# Mutations in a minibinder against thermonuclease

The target is thermonuclease from Paracoccaceae.

Target sequence: MTYVVDGDTIHLACPGTGEVKARLLGFDTPEVYSPGCSQELAAGRQATEILRGLLRNGPITGARFAGNDRYGRELVQLWVGGRDVARTMIATGYAVPYTGGRSPDWCRML

Starting binder sequence: NEFEKIVKEIAKEFRKEIRKIKDKDKRRRLMLLVKHMVVEAEKGGSPENIDEAVEFNKEELAQ

Predicted complex (target, then binder):
């Protein structure tokens, strides 16, 4: 069972360990819990709904686990319907490419 | 710096092509990626993030 936290973060229900927080690799979305501005919050809610719809409507067809970040989240590249979730989300206009480092400044970009 | 200047020149060329697009939503999302690459270059951000945005815009404009 999968719970969507925001546009790039989910919880995976794992037998034996409970819920595991996962950060989806390859893209970044605006923040919902700590937005820097109202535009970021609004766009982040859109990105969240888009990811929810993507995971609801298509089968997960691949996953690559790349260890954990410094916060203990699983780093996961995910494929849904044969397509990379990162590429799908970027195509919506509510995500940008991201390979690590400083988070994008959504309030400047929006 | 020279990297920032190069990125801004690339962004300028992308904006010229994006303005020709009639689809308002496609213009908006491609302009976001252009803004992203400029902001990343100004903040000394990762060249890999910038390269990804450039490649995405090139692919979308070729369609």
């Amino acid at each position: 069972m999968t719970y969507v936290v925001d546009g790039d973060t989910i919880h995976l229900a794992c037998p034996g360990t409970g819920e595991v927080k996962a950060r989806l690799l390859g893209f970044d979305t605006p923040e919902v819990y700590s937005p820097g501005c109202s535009q970021e919050l609004a766009a982040g809610r859109q990105a969240t709904e888009i990811l929810r719809g993507l995971l609801r409507n298509g089968p997960i067809t691949g996953a690559r686990f790349a260890g954990n970040d410094r916060y203990g989240r699983e780093l996961v590249q995910l494929w849904v319907g044969g397509r990379d979730v990162a590429r799908t989300m970027i195509a919506t206009g509510y995500a940008v490419p991201y390979t690590g480092g400083r988070s994008p400044d959504w309030c400047r970009m929006l | 710096n020279e990297f920032e200047k190069i990125v801004k020149e690339i962004a300028k060329e992308f904006r010229k092509e994006i303005r020709k697009i009639k689809d308002k939503d496609k213009r908006r999302r491609l302009m976001l990626l252009v803004k992203h690459m400029v902001v990343e270059a100004e903040k000394g951000g990762s060249p890999e993030n910038i390269d990804e945005a450039v490649e995405f815009n090139k692919e979308e404009l070729a369609q």

All structures and binding effects described here are predicted by computation; none has been measured in a laboratory.

## Asn49→Asp

Binder Asn49, in helix 3, rests against target Tyr98 and hydrogen-bonds to Thr99, including its backbone. With aspartate here, computed binding goes down, and the starting design remains the current lead. The mutant has no reliable bound pose. Since the side chains are nearly the same shape, the added negative charge is the likely cause.

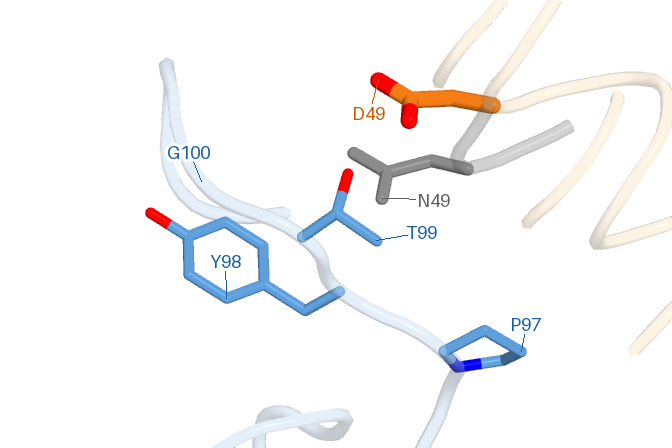
Asn49→Asp laid onto the earlier design's pose, with the old side chain in gray, the new one in orange and target Pro97, Tyr98, Thr99 and Gly100 in blue. The close-ups each come from a single predicted structure, whose polar contacts are dashed; the description keeps to bonds found in a majority of the models.

## Asn49→Phe

This mutation replaces the same amide, beside target Tyr98 and Thr99, with an aromatic ring. Predicted affinity is about the same, and the mutation is not kept. Phe49 makes no consistent target contact. Elsewhere, binder Glu40 gains a salt bridge to target Arg102, binder Leu33 loses contact with target Ile90, and contacts shift around binder Arg28 and Arg29. The asparagine's hydrogen bonds therefore appear dispensable, or at least replaceable.

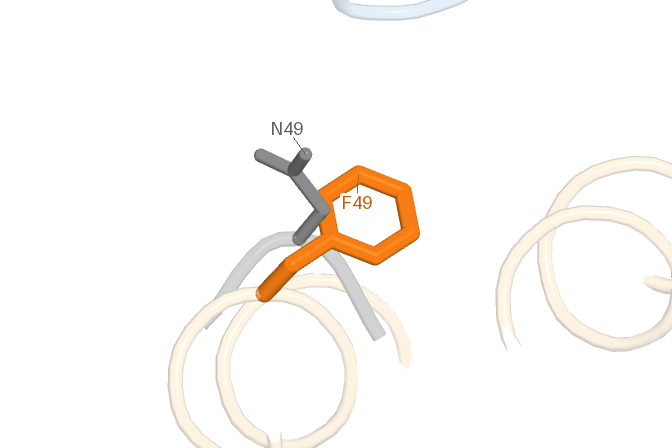
Asn49→Phe, with the old binder laid onto the new pose and no target residue close enough to be drawn.

## His36→Trp

In helix 2, binder His36 sits against target Val96, Pro104 and Met109 and hydrogen-bonds to the backbone of Pro97. The modelled interface deteriorates with tryptophan. No dependable complex emerges, possibly because the fused rings are too large for the space among these nonpolar residues.

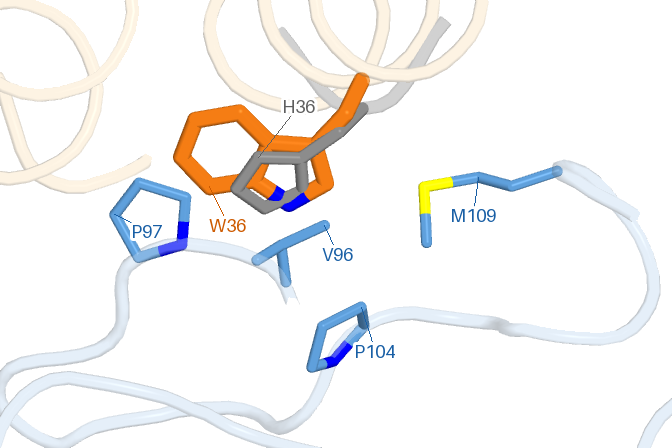
His36→Trp with target Val96, Pro97, Pro104 and Met109.

## Lys35→Trp

The neighbouring binder residue, Lys35, lies against target Met109. Tryptophan in its place is predicted to diminish binding and leaves the binder's placement uncertain. Aromatic rings often pair well with methionine, but this position may need lysine's flexibility or charge.

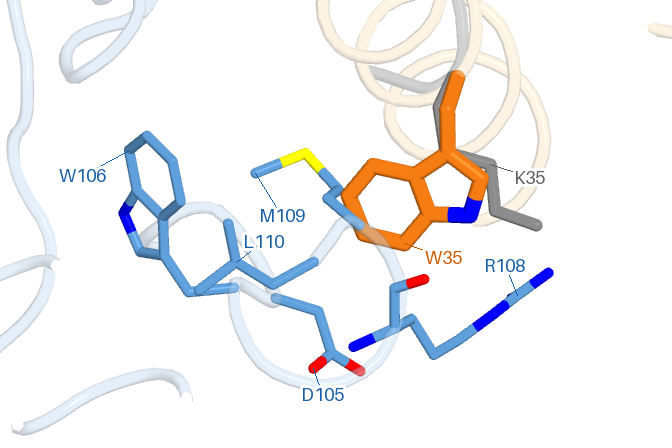
Lys35→Trp laid onto the earlier design's pose, with target Asp105, Trp106, Arg108, Met109 and Leu110.

## Lys35→Leu

Leucine offers a smaller hydrophobic group than tryptophan where binder Lys35 meets target Met109. The modelled interaction gets weaker than in the current lead, so lysine stays. There is again no trustworthy pose, which suggests that bulk alone does not explain the tryptophan result and that the long, charged side chain matters.

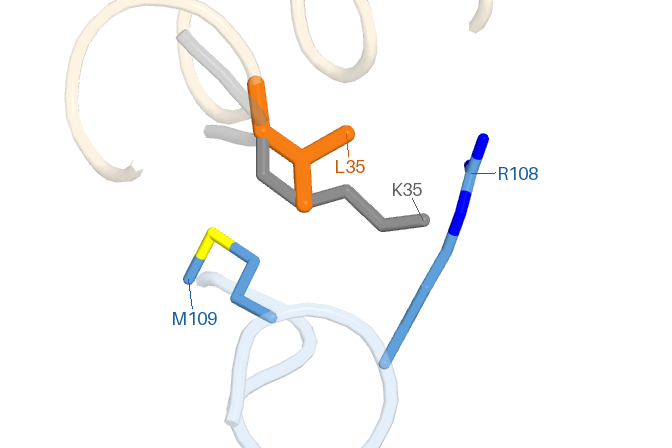
Lys35→Leu beside target Arg108 and Met109.

## Ser46→Lys

Binder Ser46, in the loop between helices 2 and 3, only grazes target Thr99. With lysine, computed binding goes up sharply, and this mutant becomes the current lead.

Lys46 hydrogen-bonds to the backbone of target Thr99 and lies against Gly100. Nearby, binder Lys43 gains hydrogen bonds to the backbone of target Arg102 and Ser103 while losing its salt bridge with Asp105. Glycine-rich loops leave their backbone accessible, and lysine probably helps by reaching carbonyl oxygens that are too distant for serine.

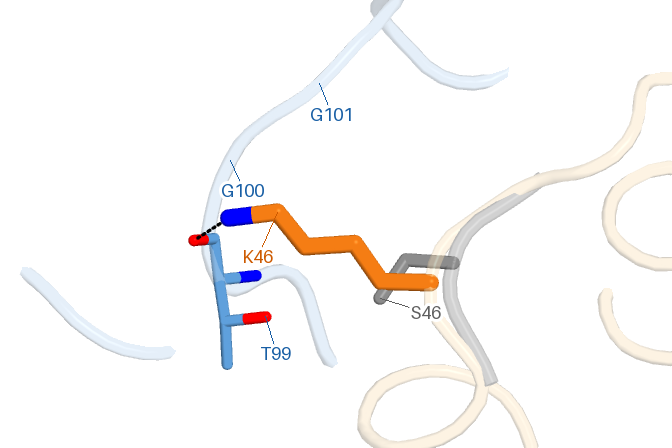
Ser46→Lys with target Thr99, Gly100 and Gly101.

## Arg29→Leu

From helix 2, binder Arg29 hydrogen-bonds to the backbone of target Ala91 and runs along Thr92 and Gly93. Predicted affinity is far lower with leucine. The mutant cannot be placed reliably on the target. Ala91 lies near the end of a target helix, where free carbonyls tend to welcome a positively charged donor, and leucine's inability to supply one may explain the loss.

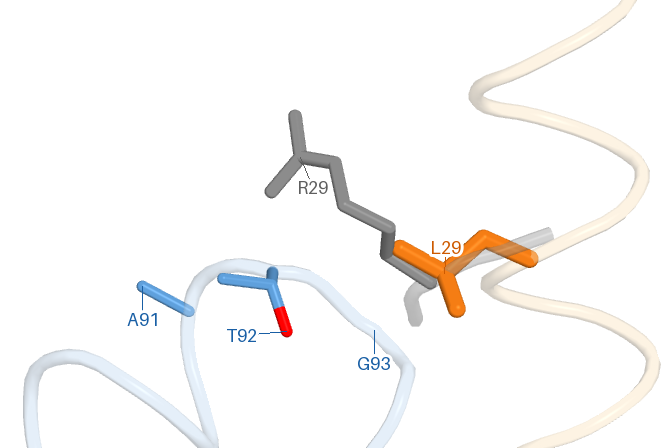
Arg29→Leu laid onto the earlier design's pose, with target Ala91, Thr92 and Gly93.

## Leu32→Phe

Binder Leu32, also in helix 2, nestles among target Gly93, Val96, Trp106 and Met109. Phenylalanine keeps the position hydrophobic while changing its size and shape. The modelled interface deteriorates severely, with no well-defined binding pose. A rigid ring plausibly fails to fit a space that accommodates a branched aliphatic chain.

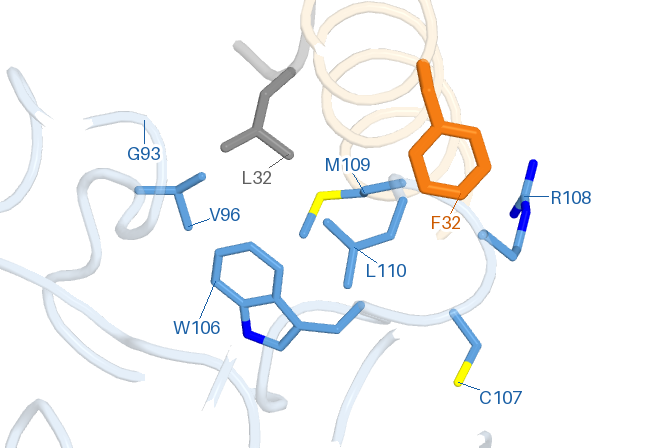
Leu32→Phe laid onto the earlier design's pose, with target residues including Gly93, Val96, Trp106 and Met109.

## Arg29→Gln

Glutamine retains a hydrogen-bond donor where binder Arg29 meets the backbone of target Ala91, but is shorter and neutral. Computed binding goes down steeply, and the pose is unresolved. Taken with the leucine mutant, this suggests that polarity alone is insufficient and that arginine's reach or charge is needed.

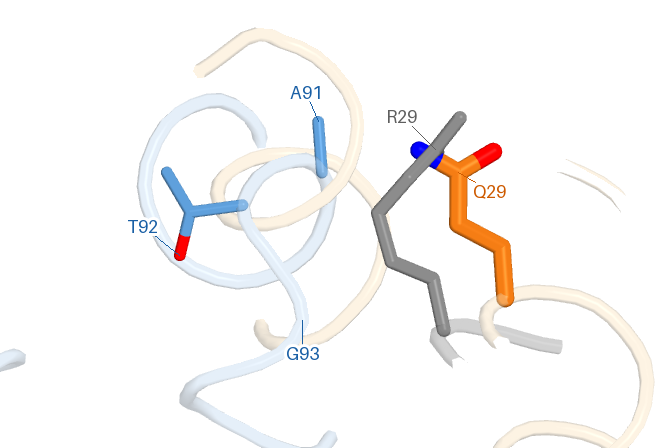
Arg29→Gln laid onto the earlier design's pose, near target Ala91, Thr92 and Gly93.

## Glu42→Trp

Binder Glu42, late in helix 2, forms a salt bridge with target Arg108. Tryptophan is predicted to diminish binding greatly. No credible complex is obtained. An indole can stack against arginine, but here it apparently cannot replace the charge pair, and its bulk may add to the cost.

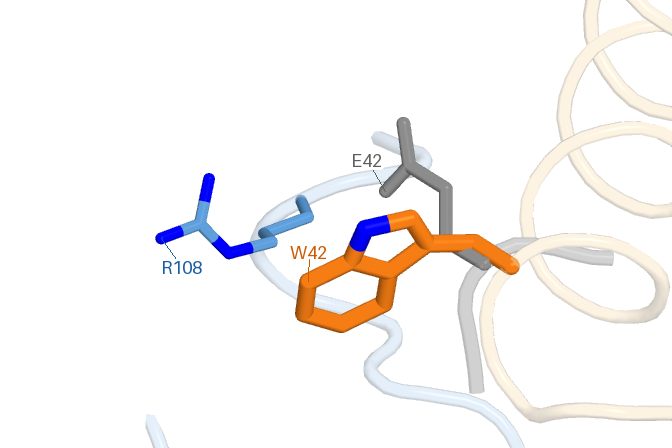
Glu42→Trp beside target Arg108.

## His36→Phe

Phenylalanine puts a nonpolar ring in place of binder His36, which touches target Val96, Pro104 and Met109 and hydrogen-bonds to the Pro97 backbone. The modelled interaction gets much stronger. This mutant, which also carries Lys46, becomes the current lead.

Phe36 gives up the hydrogen bond but packs against target Val96, Pro97, Pro104 and Met109. This hydrophobic patch seems to suit a nonpolar single ring better than polar histidine or bulky tryptophan.

Changes elsewhere may contribute. Binder Glu48 gains a hydrogen bond to target Thr99, binder Asn49 meets target Pro97, and binder Lys46 exchanges its packing against target Gly100 for a hydrogen bond to that residue's backbone. Binder Lys43 loses its recently gained bonds to the backbone of target Arg102 and Ser103.

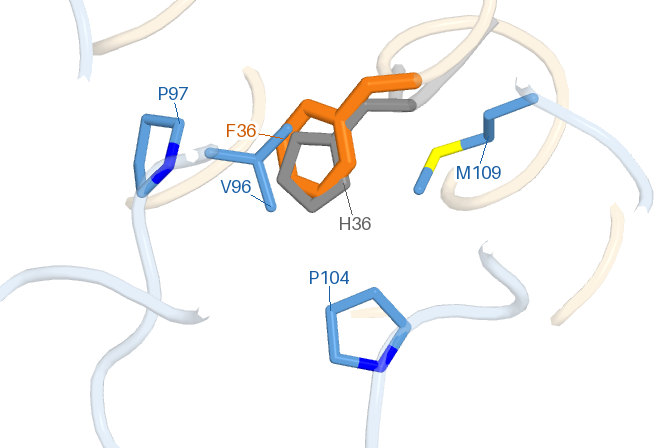
His36→Phe with target Val96, Pro97, Pro104 and Met109.

## Glu48→Asn

In the current lead, binder Glu48 hydrogen-bonds from helix 3 to target Thr99. Asparagine makes predicted affinity much lower, and the bound arrangement becomes uncertain. The shorter, neutral side chain may not reach Thr99, and it is also less favorable within a helix. Earlier designs have a pose without this bond, so its loss may be only part of the explanation.

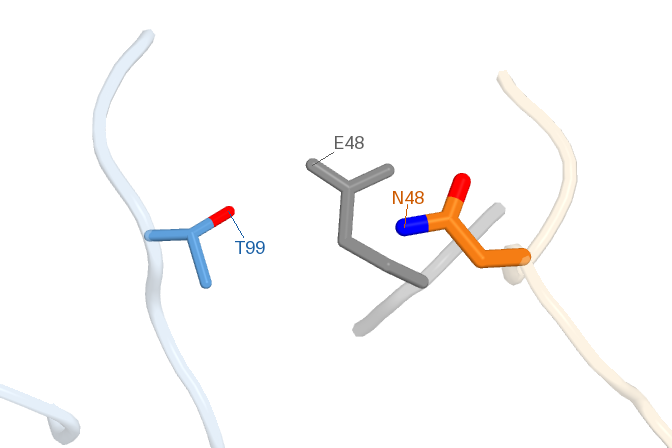
Glu48→Asn beside target Thr99.

## Glu42→Gln

This mutation preserves the shape of binder Glu42 while removing the charge that pairs with target Arg108. Computed binding goes down, so glutamate is retained. Gln42 still hydrogen-bonds to Arg108. Binder Lys43 gains a bond to the backbone of target Ser103, while binder Lys46 loses its bond to target Gly100. A neutral hydrogen bond appears to be only a partial substitute for the salt bridge.

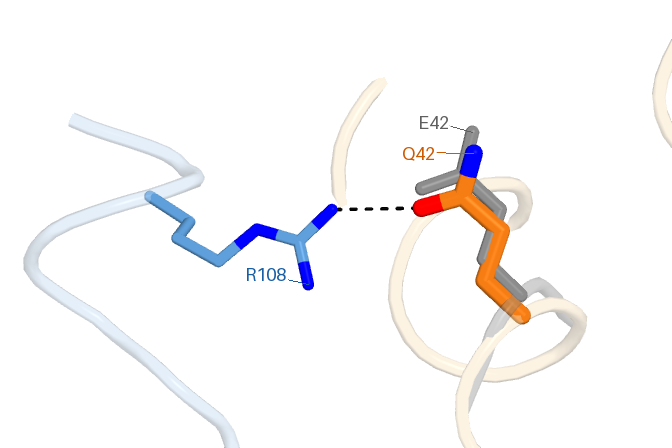
Glu42→Gln beside target Arg108.

## Lys35→Arg

Arginine keeps a long, positive side chain where binder Lys35 touches target Met109. The modelled interaction is essentially unchanged, and the current lead keeps lysine. Arg35 still lies against Met109 and adds a hydrogen bond to its backbone, without evident benefit. The result fits the idea that this position favors a flexible, positively charged residue.

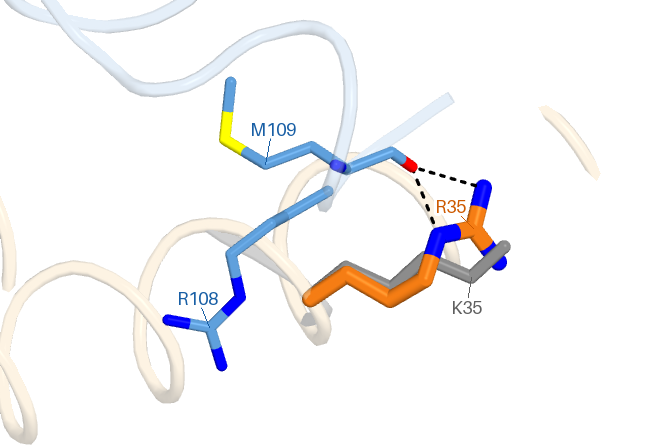
Lys35→Arg with target Arg108 and Met109.

## Leu32→Arg

Here a long, charged side chain replaces binder Leu32 amid target Gly93, Val96, Trp106 and Met109. The modelled interface deteriorates drastically, leaving no convincing pose. Burying a charge among nonpolar groups is probably costly, and arginine, like phenylalanine, may simply be too large.

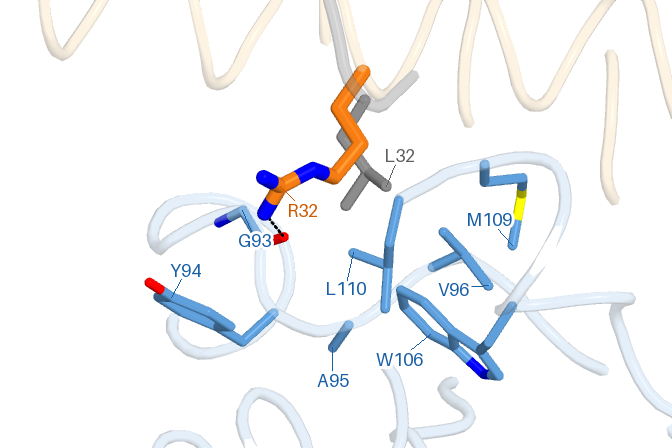
Leu32→Arg with target residues including Gly93, Val96, Trp106 and Met109.

## Lys35→Tyr

Tyrosine brings a ring with a polar tip to the contact between binder Lys35 and target Met109. Predicted affinity is far lower, and the binder's position is poorly defined. Tryptophan, leucine and tyrosine all remove the positive charge that arginine preserves, so charge may be the common factor. The contact with an uncharged methionine does not itself explain that preference.

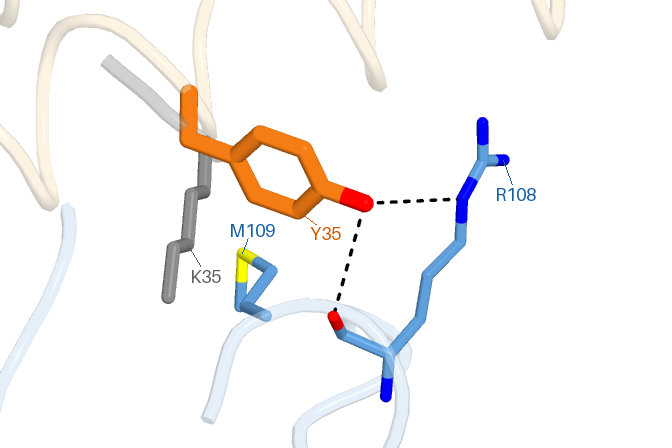
Lys35→Tyr with target Arg108 and Met109.

## Phe36→Ile

Binder Phe36 covers target Val96, Pro97, Pro104 and Met109. Swapping it for isoleucine is predicted to diminish binding substantially, and no reliable complex results. Hydrophobicity alone seems insufficient: a shorter, β-branched side chain probably cannot span the patch as a flat ring does.

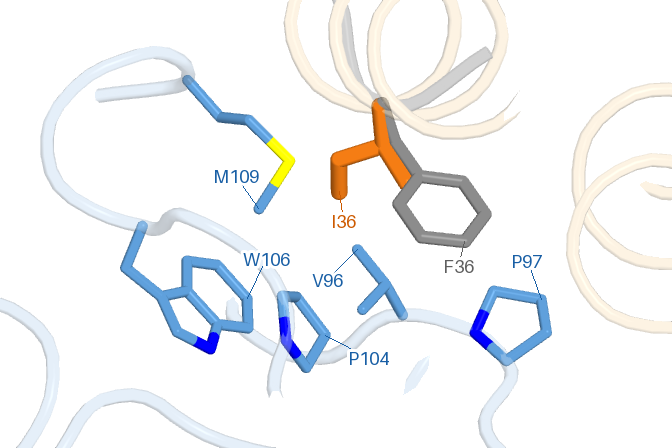
Phe36→Ile laid onto the earlier design's pose, with target Val96, Pro97, Pro104, Trp106 and Met109.

## Glu59→Ile

Binder Glu59, late in helix 3, forms a salt bridge with target Arg87. Computed binding holds roughly steady with isoleucine, and the mutation is not carried forward. Ile59 has no persistent target contact, while binder Lys43 gains a hydrogen bond to the backbone of target Ser103. This salt bridge appears to contribute little, perhaps because it lies at the edge of the interface, where water competes for the charges.

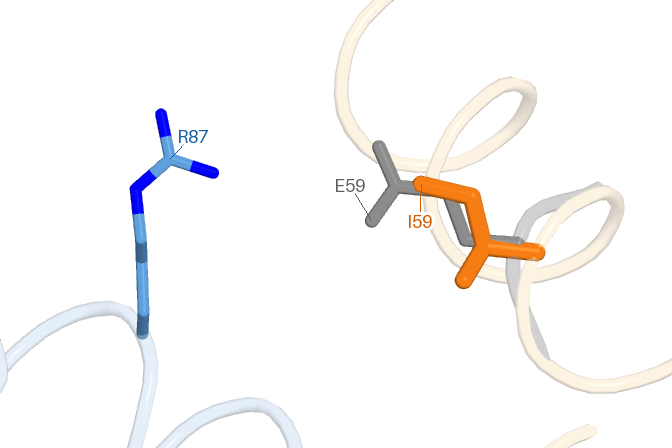
Glu59→Ile beside target Arg87.

## Ser46→Lys with His36→Phe

The best design overall combines Ser46→Lys and His36→Phe. Its predicted affinity is far higher than that of the starting design, and its interface is modelled with confidence.

Final binder sequence: NEFEKIVKEIAKEFRKEIRKIKDKDKRRRLMLLVKFMVVEAEKGGKPENIDEAVEFNKEELAQ

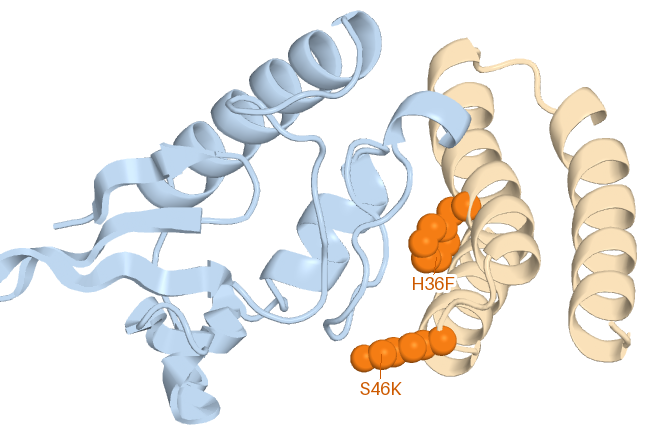
The whole final complex, with the target in pale blue, the binder in pale orange and the side chains changed by Ser46→Lys and His36→Phe as orange spheres.

## What this target wants from a binder

The predictions favor a closely fitted hydrophobic center on binder helix 2. Leucine at position 32 sits among target Gly93, Val96, Trp106 and Met109, and phenylalanine at 36 covers Val96, Pro97, Pro104 and Met109. Binder Leu33, Val39 and Phe56 extend the nonpolar contact, although no mutant tests them.

Around that center, the predictions favor long, charged side chains. Binder Arg29 reaches the backbone of target Ala91, and binder Lys46 reaches that of target Thr99 and Gly100. Binder Glu42 pairs with target Arg108, and binder Glu48 hydrogen-bonds to target Thr99. Binder position 35 accepts either lysine or arginine. There is more latitude at binder positions 49 and 59, where phenylalanine and isoleucine respectively give up contacts at little predicted cost.

On the binder, the predictions argue against larger or charged residues at 32, tryptophan or isoleucine at 36, and aspartate at 49. They also disfavor every neutral replacement tried at 29, 35, 42 and 48.